# Mutational analysis of a minibinder against a universal stress protein

The target is a universal stress protein from Bacillota.

Target sequence: MKKILVPIDGSAASQKAAEKGVELAKLFNSELTFIHVIYIPDTVGHTKYGIYMEYDFKEMKEKMIATGTKFVDSFLEGLDLNGVAVEKLIVTGQPYEEILAAAEDGKFDLIVMGRRGFSKVKRFFVGSVTQRVISDSPCPVFIVLE

Starting minibinder sequence: SVEEAEEKLAEFFRKDVGGLKTEEDEKELRLAARRMAYYLSGEPDPDEDNSATQFFLSEKGVAYQNESGKLTFESEDFDPEDFDPEDFITIKVP

Predicted structure:
Amino acid sequence: MKKILVPIDGSAASQKAAEKGVELAKLFNSELTFIHVIYIPDTVGHTKYGIYMEYDFKEMKEKMIATGTKFVDSFLEGLDLNGVAVEKLIVTGQPYEEILAAAEDGKFDLIVMGRRGFSKVKRFFVGSVTQRVISDSPCPVFIVLE
Amino acid sequence: SVEEAEEKLAEFFRKDVGGLKTEEDEKELRLAARRMAYYLSGEPDPDEDNSATQFFLSEKGVAYQNESGKLTFESEDFDPEDFDPEDFITIKVP
């Protein structure tokens, strides 16, 4: 086990996932990558209104990434990362797509994530992001206990 | 080695669930750890019949699910209608 991917969104579930990811990384001397996906609906990126919308969209994405970077930095301060090789990945898009793409492209060995915390749609169901990642992951997935 | 990885994963899962009540549940926990360890090694598991794709582990017991979605419980004391995935850690091995 060399590369562990931990999706985070600031929820209690993602905090538990991060803590378990750190524990596993120490146990196996693994590199730990935290991915934070800033959701952008498809309708924001698609416009028939021309160049002006495209220019504003780029500036909006830059601001969102800057805010997301501050979030990830603050999130990592709460973790005991001593002796762990850590990488950060802040991206925009559909969370499940970006998590799966990162896992495949980065050749990750394990995804550690929470059962909920990526969607507010239904409180009685497994989160839609988690459900999609479990279904399509190219590597093992460990869903932590809340 | 694969065996070392299996042992480390089994201990990690056992610690996370807070212990197990039966030898049968312990066997299934180790099967989940074994499947993950072999997958990560890239070596074929000589004993794999490849029916289980998900494992649900808790101190209450162990369940697993095959490719058809059929859920199997090792303990007869565990009522399937009381199964709530939120009470379990979940391990998926592709």
């Amino acid at each position: 086990m060399k590369k562990i991917l931990v999706p985070i969104d600031g929820s209690a579930a993602s905090q538990k996932a991060a803590e378990k990811g750190v524990e596993l990384a120490k146990l196996f001397n693994s590199e730990l990558t935290f991915i934070h996906v800033i959701y952008i609906p498809d309708t924001v990126g698609h416009t028939k209104y021309g160049i002006y919308m495209e220019y504003d969209f780029k500036e909006m994405k830059e601001k969102m990434i800057a805010t997301g970077t501050k979030f990830v930095d603050s999130f990592l301060e709460g973790l005991d990362l001593n002796g762990v090789a850590v990488e950060k990945l802040i991206v925009t898009g559909q969370p499940y797509e970006e998590i799966l793409a990162a896992a495949e492209d980065g050749k990750f060995d394990l995804i550690v994530m929470g059962r909920r915390g990526f969607s507010k749609v239904k409180r009685f169901f497994v989160g839609s992001v988690t459900q999609r990642v479990i279904s399509d992951s190219p590597c093992p997935v460990f869903i932590v206990l809340e | 080695s694969v065996e070392e990885a299996e042992e480390k994963l089994a201990e990690f899962f056992r610690k996370d669930v807070g212990g197990l009540k039966t030898e049968e549940d312990e066997k299934e926990l180790r099967l989940a750890a074994r499947r993950m360890a072999y997958y990560l090694s890239g070596e074929p598991d000589p004993d794999e019949d490849n029916s289980a794709t998900q494992f649900f582990l808790s101190e209450k017991g162990v369940a697993y699910q095959n490719e058809s979605g059929k859920l199997t419980f090792e303990s007869e004391d565990f009522d399937p209608e009381d199964f709530d995935p939120e009470d379990f850690i979940t391990i998926k091995v592709p």

Every structure and effect reported here rests on a computed prediction of the interface, not on measurement.

## Asp16Gln

Against the target, the Asp16Gln variant is predicted to perform better than the starting design. In the binder's first helix, Asp16 lies against target Lys20 and forms a salt bridge with it. Gln16 keeps the packing and replaces the charge pair with a hydrogen bond, while elsewhere binder Glu86 loses its salt bridge to target Arg116. The longer, neutral side chain may meet the lysine in a more comfortable geometry. This variant becomes the running best.

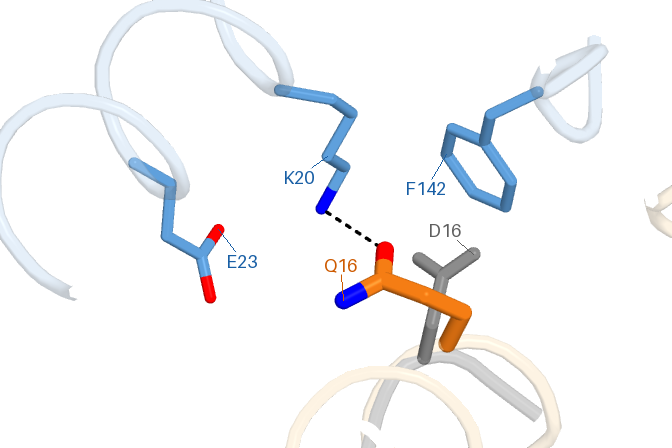
Asp16Gln near target Lys20, Glu23 and Phe142, with the old side chain in gray, the new one in orange and target residues in blue. Only one of the repeated predictions is pictured each time, with dashes for its possible hydrogen bonds; the text goes by what most predictions agree on, which may be fewer bonds.

## Gln54Glu

Within the binder, the Gln54Glu change leaves predicted affinity for the target about the same. Position 54, in the first strand, only grazes target Ile134 as either glutamine or glutamate. The added charge probably lies too far toward the edge of the interface to matter, and the mutation is not kept.

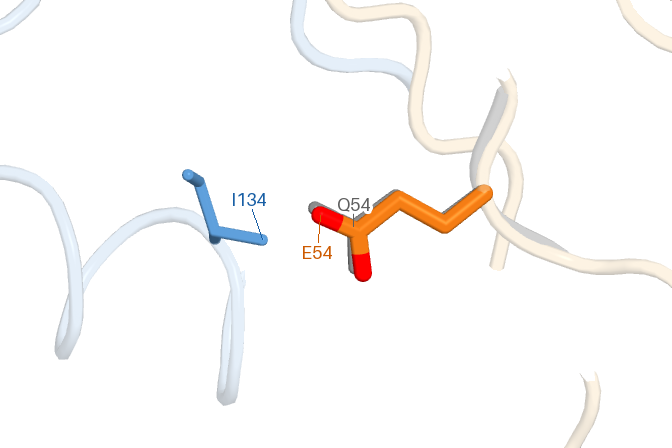
Gln54Glu beside target Ile134.

## Tyr39Glu, Asp84Glu and Asp87Ser

The combination of Tyr39Glu, Asp84Glu and Asp87Ser is expected to be highly detrimental to binding relative to the running best. Tyr39, in the binder's second helix, hydrogen-bonds to the backbone of target Pro138 and rests on target Pro140. Glu39 retains the Pro140 contact but not the hydrogen bond, as fits a carboxylate that cannot donate one.

In the binder's loop, position 84 still has no stable contact, and position 87 still just brushes target Leu145. The loss of tyrosine is therefore the most visible change, although its effect is not isolated. All three mutations are discarded.

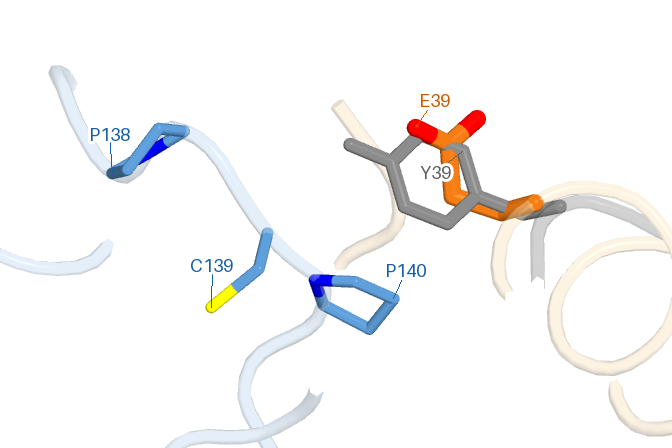
Tyr39Glu with target Pro138, Cys139 and Pro140.

## Ile91Ser

Much weaker binding is computed for Ile91Ser than for the running best. Ile91, in the binder's fourth strand, packs against target Phe142, whereas the serine variant cannot be placed reliably on the target. A small polar side chain probably leaves a gap in a hydrophobic contact that helps seat this strand. Ile91 is retained.

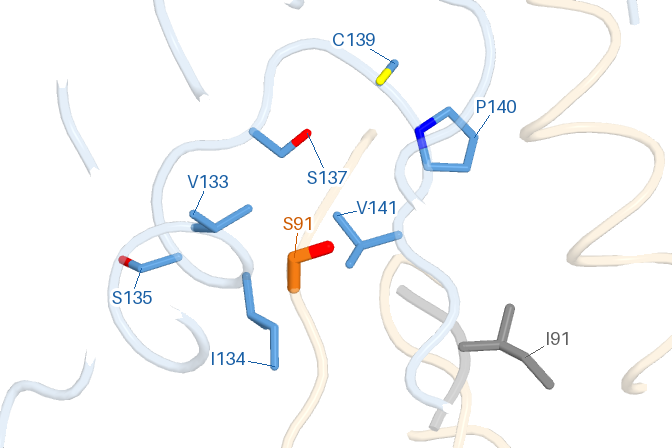
Ile91Ser, overlaid on the earlier design's pose, with target residues including Ile134, Cys139, Pro140 and Val141.

## Leu9Tyr

The binder with Leu9Tyr is predicted to underperform the running best by a wide margin. Leu9 extends from the first helix onto target Phe28. With tyrosine there, no convincing arrangement of the complex emerges, so the new contacts are unknown. The larger ring and its hydroxyl may not fit a nonpolar space suited to leucine, and the mutation is dropped.

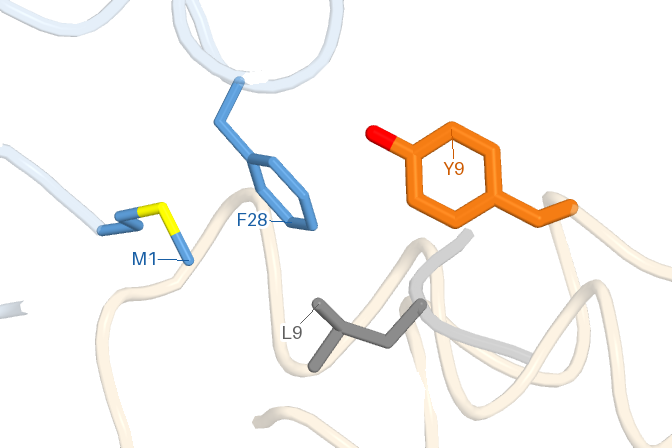
Leu9Tyr, superposed on the earlier design's pose, near target Met1 and Phe28.

## Lys92Arg

Against the target, the Lys92Arg variant is predicted to perform on par with the running best. At this fourth-strand position, both residues lie against target Ile134, hydrogen-bond to its backbone, and pair through their own backbone with that of target Val141. Either long, basic side chain appears able to do the same job. The running best keeps Lys92.

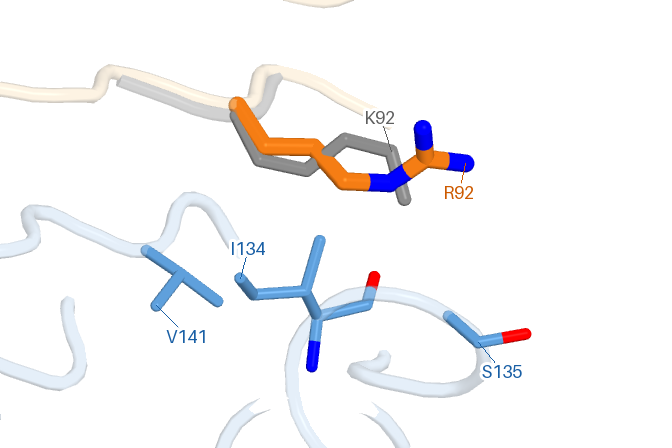
Lys92Arg with target Ile134, Ser135 and Val141.

## Asp84Pro, Pro85Tyr and Ile91Glu

Within the binder, the Asp84Pro, Pro85Tyr and Ile91Glu changes together sharply decrease predicted affinity. In the running best, loop residue Asp84 has no lasting contact, its neighbor Pro85 lightly touches target Arg115 and Phe118, and Ile91 sits on target Phe142. The variant has no dependable binding pose.

Since serine at position 91 is damaging by itself, a charged glutamate at the same hydrophobic site could plausibly account for the result. The loop mutations may also contribute, and none of the three is carried forward.

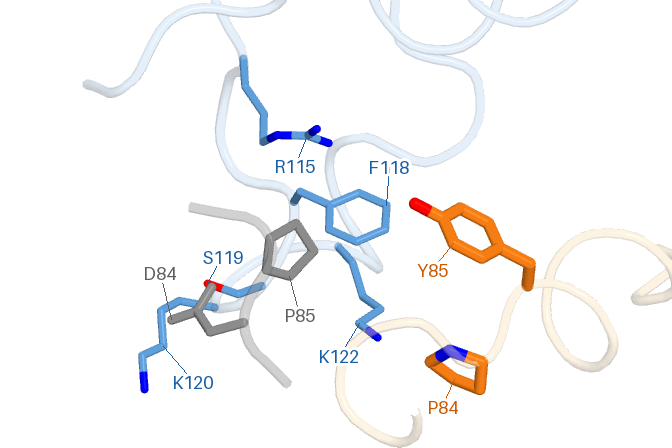
Pro85Tyr and Asp84Pro, overlaid on the earlier design's pose, with target residues including Arg115, Phe118 and Lys120.

## Phe12Met

Phe12Met is predicted to be strongly detrimental to binding relative to the running best. From the binder's first helix, Phe12 reaches across target Lys20, Glu23 and Leu24 in a helix and target Phe142 in a strand. With methionine, the binder's position on the target becomes uncertain. Hydrophobicity alone seems insufficient here, perhaps because a slender, flexible chain fills the space less well than the ring. Phe12 stays.

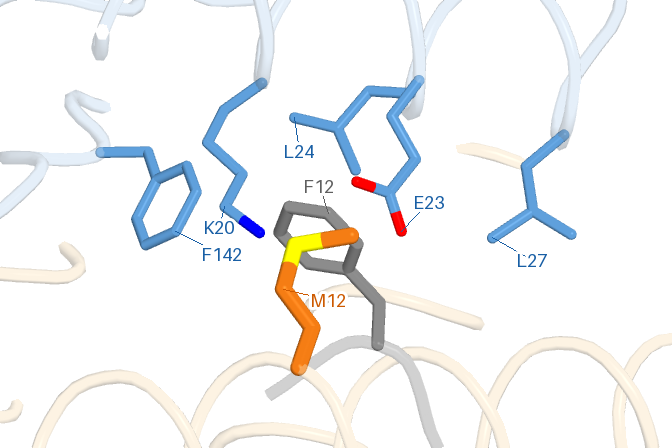
Phe12Met among target Lys20, Glu23, Leu24, Leu27 and Phe142.

## Met36Tyr

For Met36Tyr, computed binding is far weaker than for the running best. Met36, in the binder's second helix, rests against target Pro140, and the tyrosine variant yields no well-defined complex. A rigid, bulky ring may crowd a space to which methionine can adapt. The mutation is not adopted.

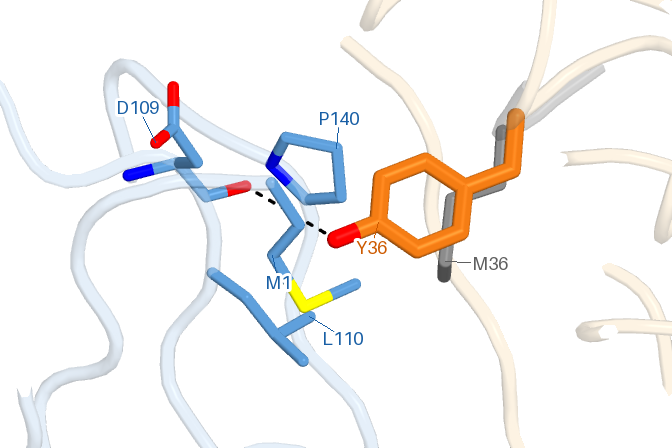
Met36Tyr with target Met1, Asp109, Leu110 and Pro140.

## Phe13Tyr, Lys15His and Pro94Val

The binder with Phe13Tyr, Lys15His and Pro94Val is expected to underperform the running best. In the first helix, Tyr13 preserves the contact of Phe13 with target Phe142, but His15 only skims target Glu23, where Lys15 forms a salt bridge. At the binder's C terminus, Val94 meets target Cys139 and Pro140 as proline does.

The lost charge pair is a plausible cause, since histidine is shorter and mostly neutral, but costs from the other two mutations cannot be excluded. The running best is unchanged.

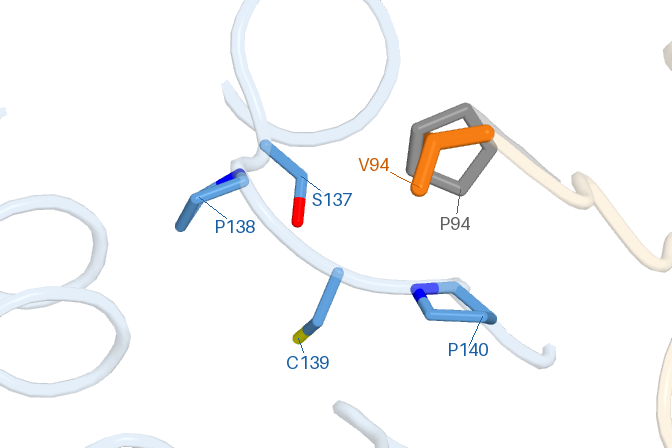
Pro94Val beside target Ser137, Pro138, Cys139 and Pro140.

## Leu20Glu, Phe56Ala and Thr90Val

Against the target, the variant with Leu20Glu, Phe56Ala and Thr90Val is predicted to perform far worse than the running best. In the fourth strand, Val90 keeps the packing and backbone pairing with target Ile143 but lacks the hydroxyl of Thr90, and the hydrogen bond to target Arg115 disappears. Binder Glu86 regains its salt bridge to target Arg116.

Binder positions 20, in a loop, and 56, in the first strand, have no consistent target contact before or after. Removing their large hydrophobic side chains could disturb the binder's own fold, but this variant does not separate the possible causes. None of the mutations is kept.

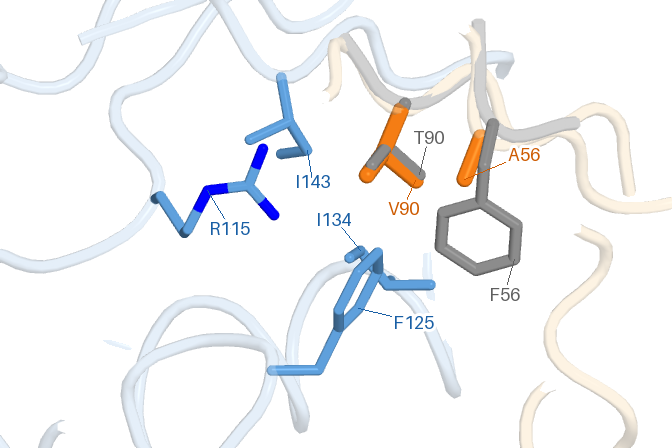
Thr90Val and Phe56Ala with target Arg115, Phe125, Ile134 and Ile143.

## Glu28Gly

Within the binder, the Glu28Gly change increases predicted affinity for the target. Neither glutamate nor glycine at this second-helix position makes a stable target contact. The salt bridge between binder Glu86 and target Arg116 returns, but it also appears in the much poorer preceding variant, so the contacts do not clearly explain the gain. Glu28Gly joins Asp16Gln in the running best.

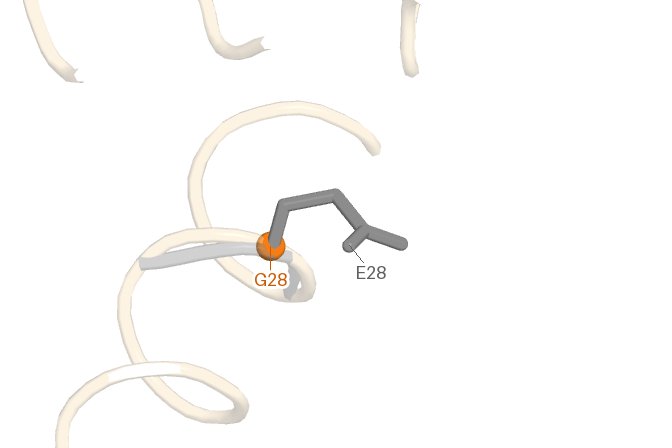
Glu28Gly, with no target residue near enough to be drawn.

## Tyr39Thr, Phe88Lys and Ile89Gln

Together, Tyr39Thr, Phe88Lys and Ile89Gln are expected to be severely detrimental to binding relative to the running best. The binder adopts a different pose. Thr39 still meets target Pro140 but loses the hydrogen bond to the backbone of target Pro138. In the loop, Lys88 gives up the faint contacts of Phe88 with target Arg115 and Leu145. In the fourth strand, Ile89 packs against target Phe142 and Leu145, whereas Gln89 merely brushes target Val121 and Lys122.

Losing both a hydrogen bond and nonpolar packing probably unseats the binder, although no single mutation can be blamed. All three are rejected.

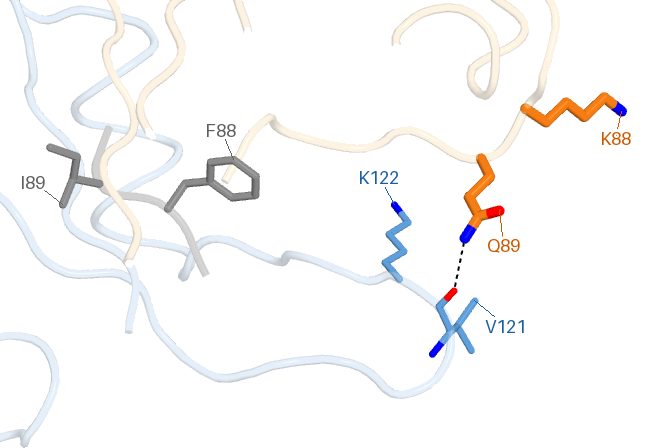
Ile89Gln and Phe88Lys near target Val121 and Lys122, with the old binder overlaid on the new pose.

## Ala5Ser, Leu31Lys and Val93Ile

Tighter binding is computed for Ala5Ser, Leu31Lys and Val93Ile together than for the running best. Position 5, in the first helix, grazes target Phe28 as either residue. Position 31, in the second helix, remains without a persistent contact, and in the fourth strand Ile93 loses the slight touch of Val93 on target Pro140.

The new contacts arise elsewhere: binder Lys8 hydrogen-bonds to the backbone of target Leu27, and binder Met36 settles against target Leu110. This suggests an indirect adjustment of the fit, which cannot be credited to any one mutation. All three enter the running best.

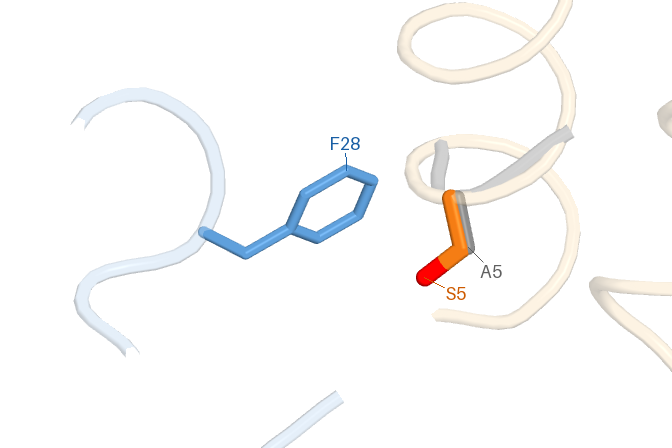
Ala5Ser beside target Phe28.

## Thr90Ile

The binder with Thr90Ile is predicted to roughly match the running best. Ile90 maintains the backbone pairing and packing with target Ile143 but loses the hydrogen bond to target Arg115. Nearby, binder Pro85 gains a contact with target Phe125 and binder Glu86 forms a salt bridge with target Arg115, while binder Met36 no longer rests on target Leu110.

These changes may offset one another. The threonine hydrogen bond thus appears dispensable, which cautions against blaming its loss for the earlier result involving Thr90Val. Thr90 is retained.

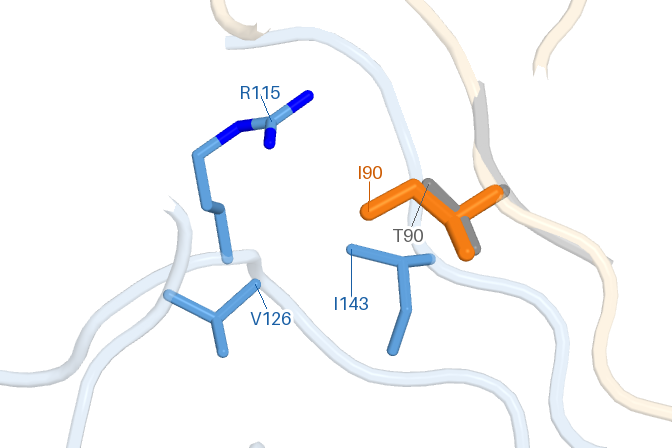
Thr90Ile with target Arg115, Val126 and Ile143.

## Phe12Ile, Asp87Trp and Thr90Trp

Against the target, the variant with Phe12Ile, Asp87Trp and Thr90Trp is predicted to perform worse than the running best. Ile12 keeps the contacts of Phe12 with target Glu23, Leu24 and Phe142 and adds target Leu27. Trp87, like aspartate, scarcely reaches target Leu145. Trp90 keeps its interactions with target Ile143 and spreads onto target Val126 and Ile134, but gives up the hydrogen bond to target Arg115.

Elsewhere, binder Gln16 loses its hydrogen bond to target Lys20, and binder Ile91 no longer packs against target Phe142. The new side chains may gain local contacts at the expense of the wider fit, though their separate effects are unresolved. The mutations are not kept.

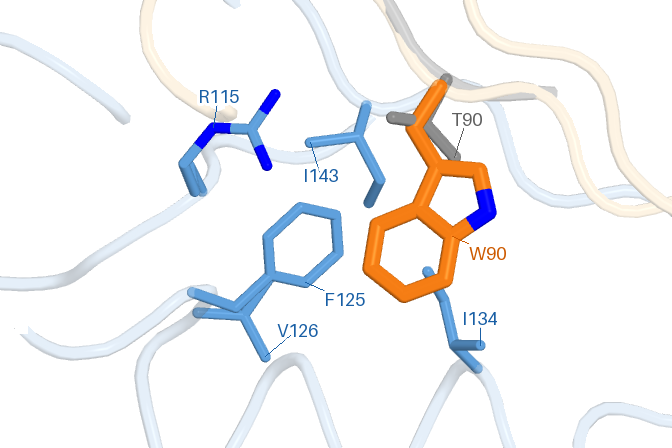
Thr90Trp with target Arg115, Phe125, Val126, Ile134 and Ile143.

## Final design

The best design overall carries Ala5Ser, Asp16Gln, Glu28Gly, Leu31Lys and Val93Ile. It is predicted to bind far better than the starting design, and its interface is modelled with confidence.

Final sequence: SVEESEEKLAEFFRKQVGGLKTEEDEKGLRKAARRMAYYLSGEPDPDEDNSATQFFLSEKGVAYQNESGKLTFESEDFDPEDFDPEDFITIKIP

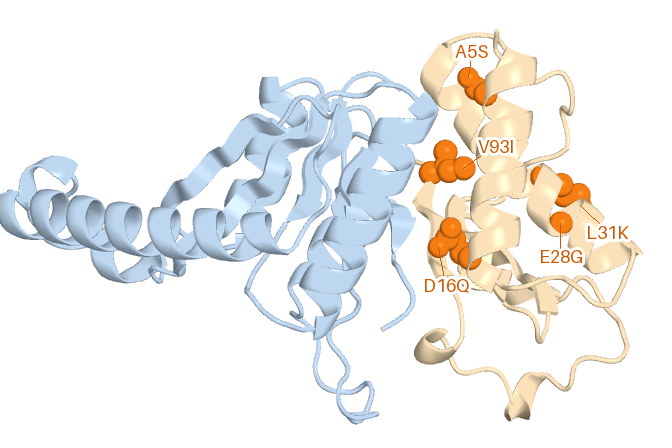
The whole final complex, with the target in pale blue, the binder in pale orange and side chains that differ from the start as orange spheres.

## What the target wants from a binder

The predictions favor a hydrophobic cluster around target Phe142, supplied by binder Phe12, Phe13, Ile89 and Ile91, together with binder Leu9 on target Phe28. Polar residues of the first helix border this patch: Lys8 bonds to the backbone of target Leu27, Lys15 pairs with target Glu23, and glutamine is preferred to aspartate at position 16, facing target Lys20. In the second helix, the favored arrangement has a flexible Met36 on target Leu110, Tyr39 bonding to the backbone of target Pro138, and Leu40 against target Met1, Asp109 and Pro140.

The binder's fourth strand pairs with target Ile143 and Val141 through the backbone at positions 90 and 92, and Pro94 follows it onto target Cys139 and Pro140. The pairing positions allow some latitude, with threonine or isoleucine at 90 and lysine or arginine at 92.

The clearest things to avoid are a polar residue at binder position 91, tyrosine at 9 or 36, and methionine at 12. Replacing Tyr39, Lys15 or Ile89 also looks unfavorable, though that evidence comes only from combined mutations. Overall, the predictions favor preserving the closely fitted hydrophobic side chains and the strand pairing, while varying residues at the rim of the interface or outside it.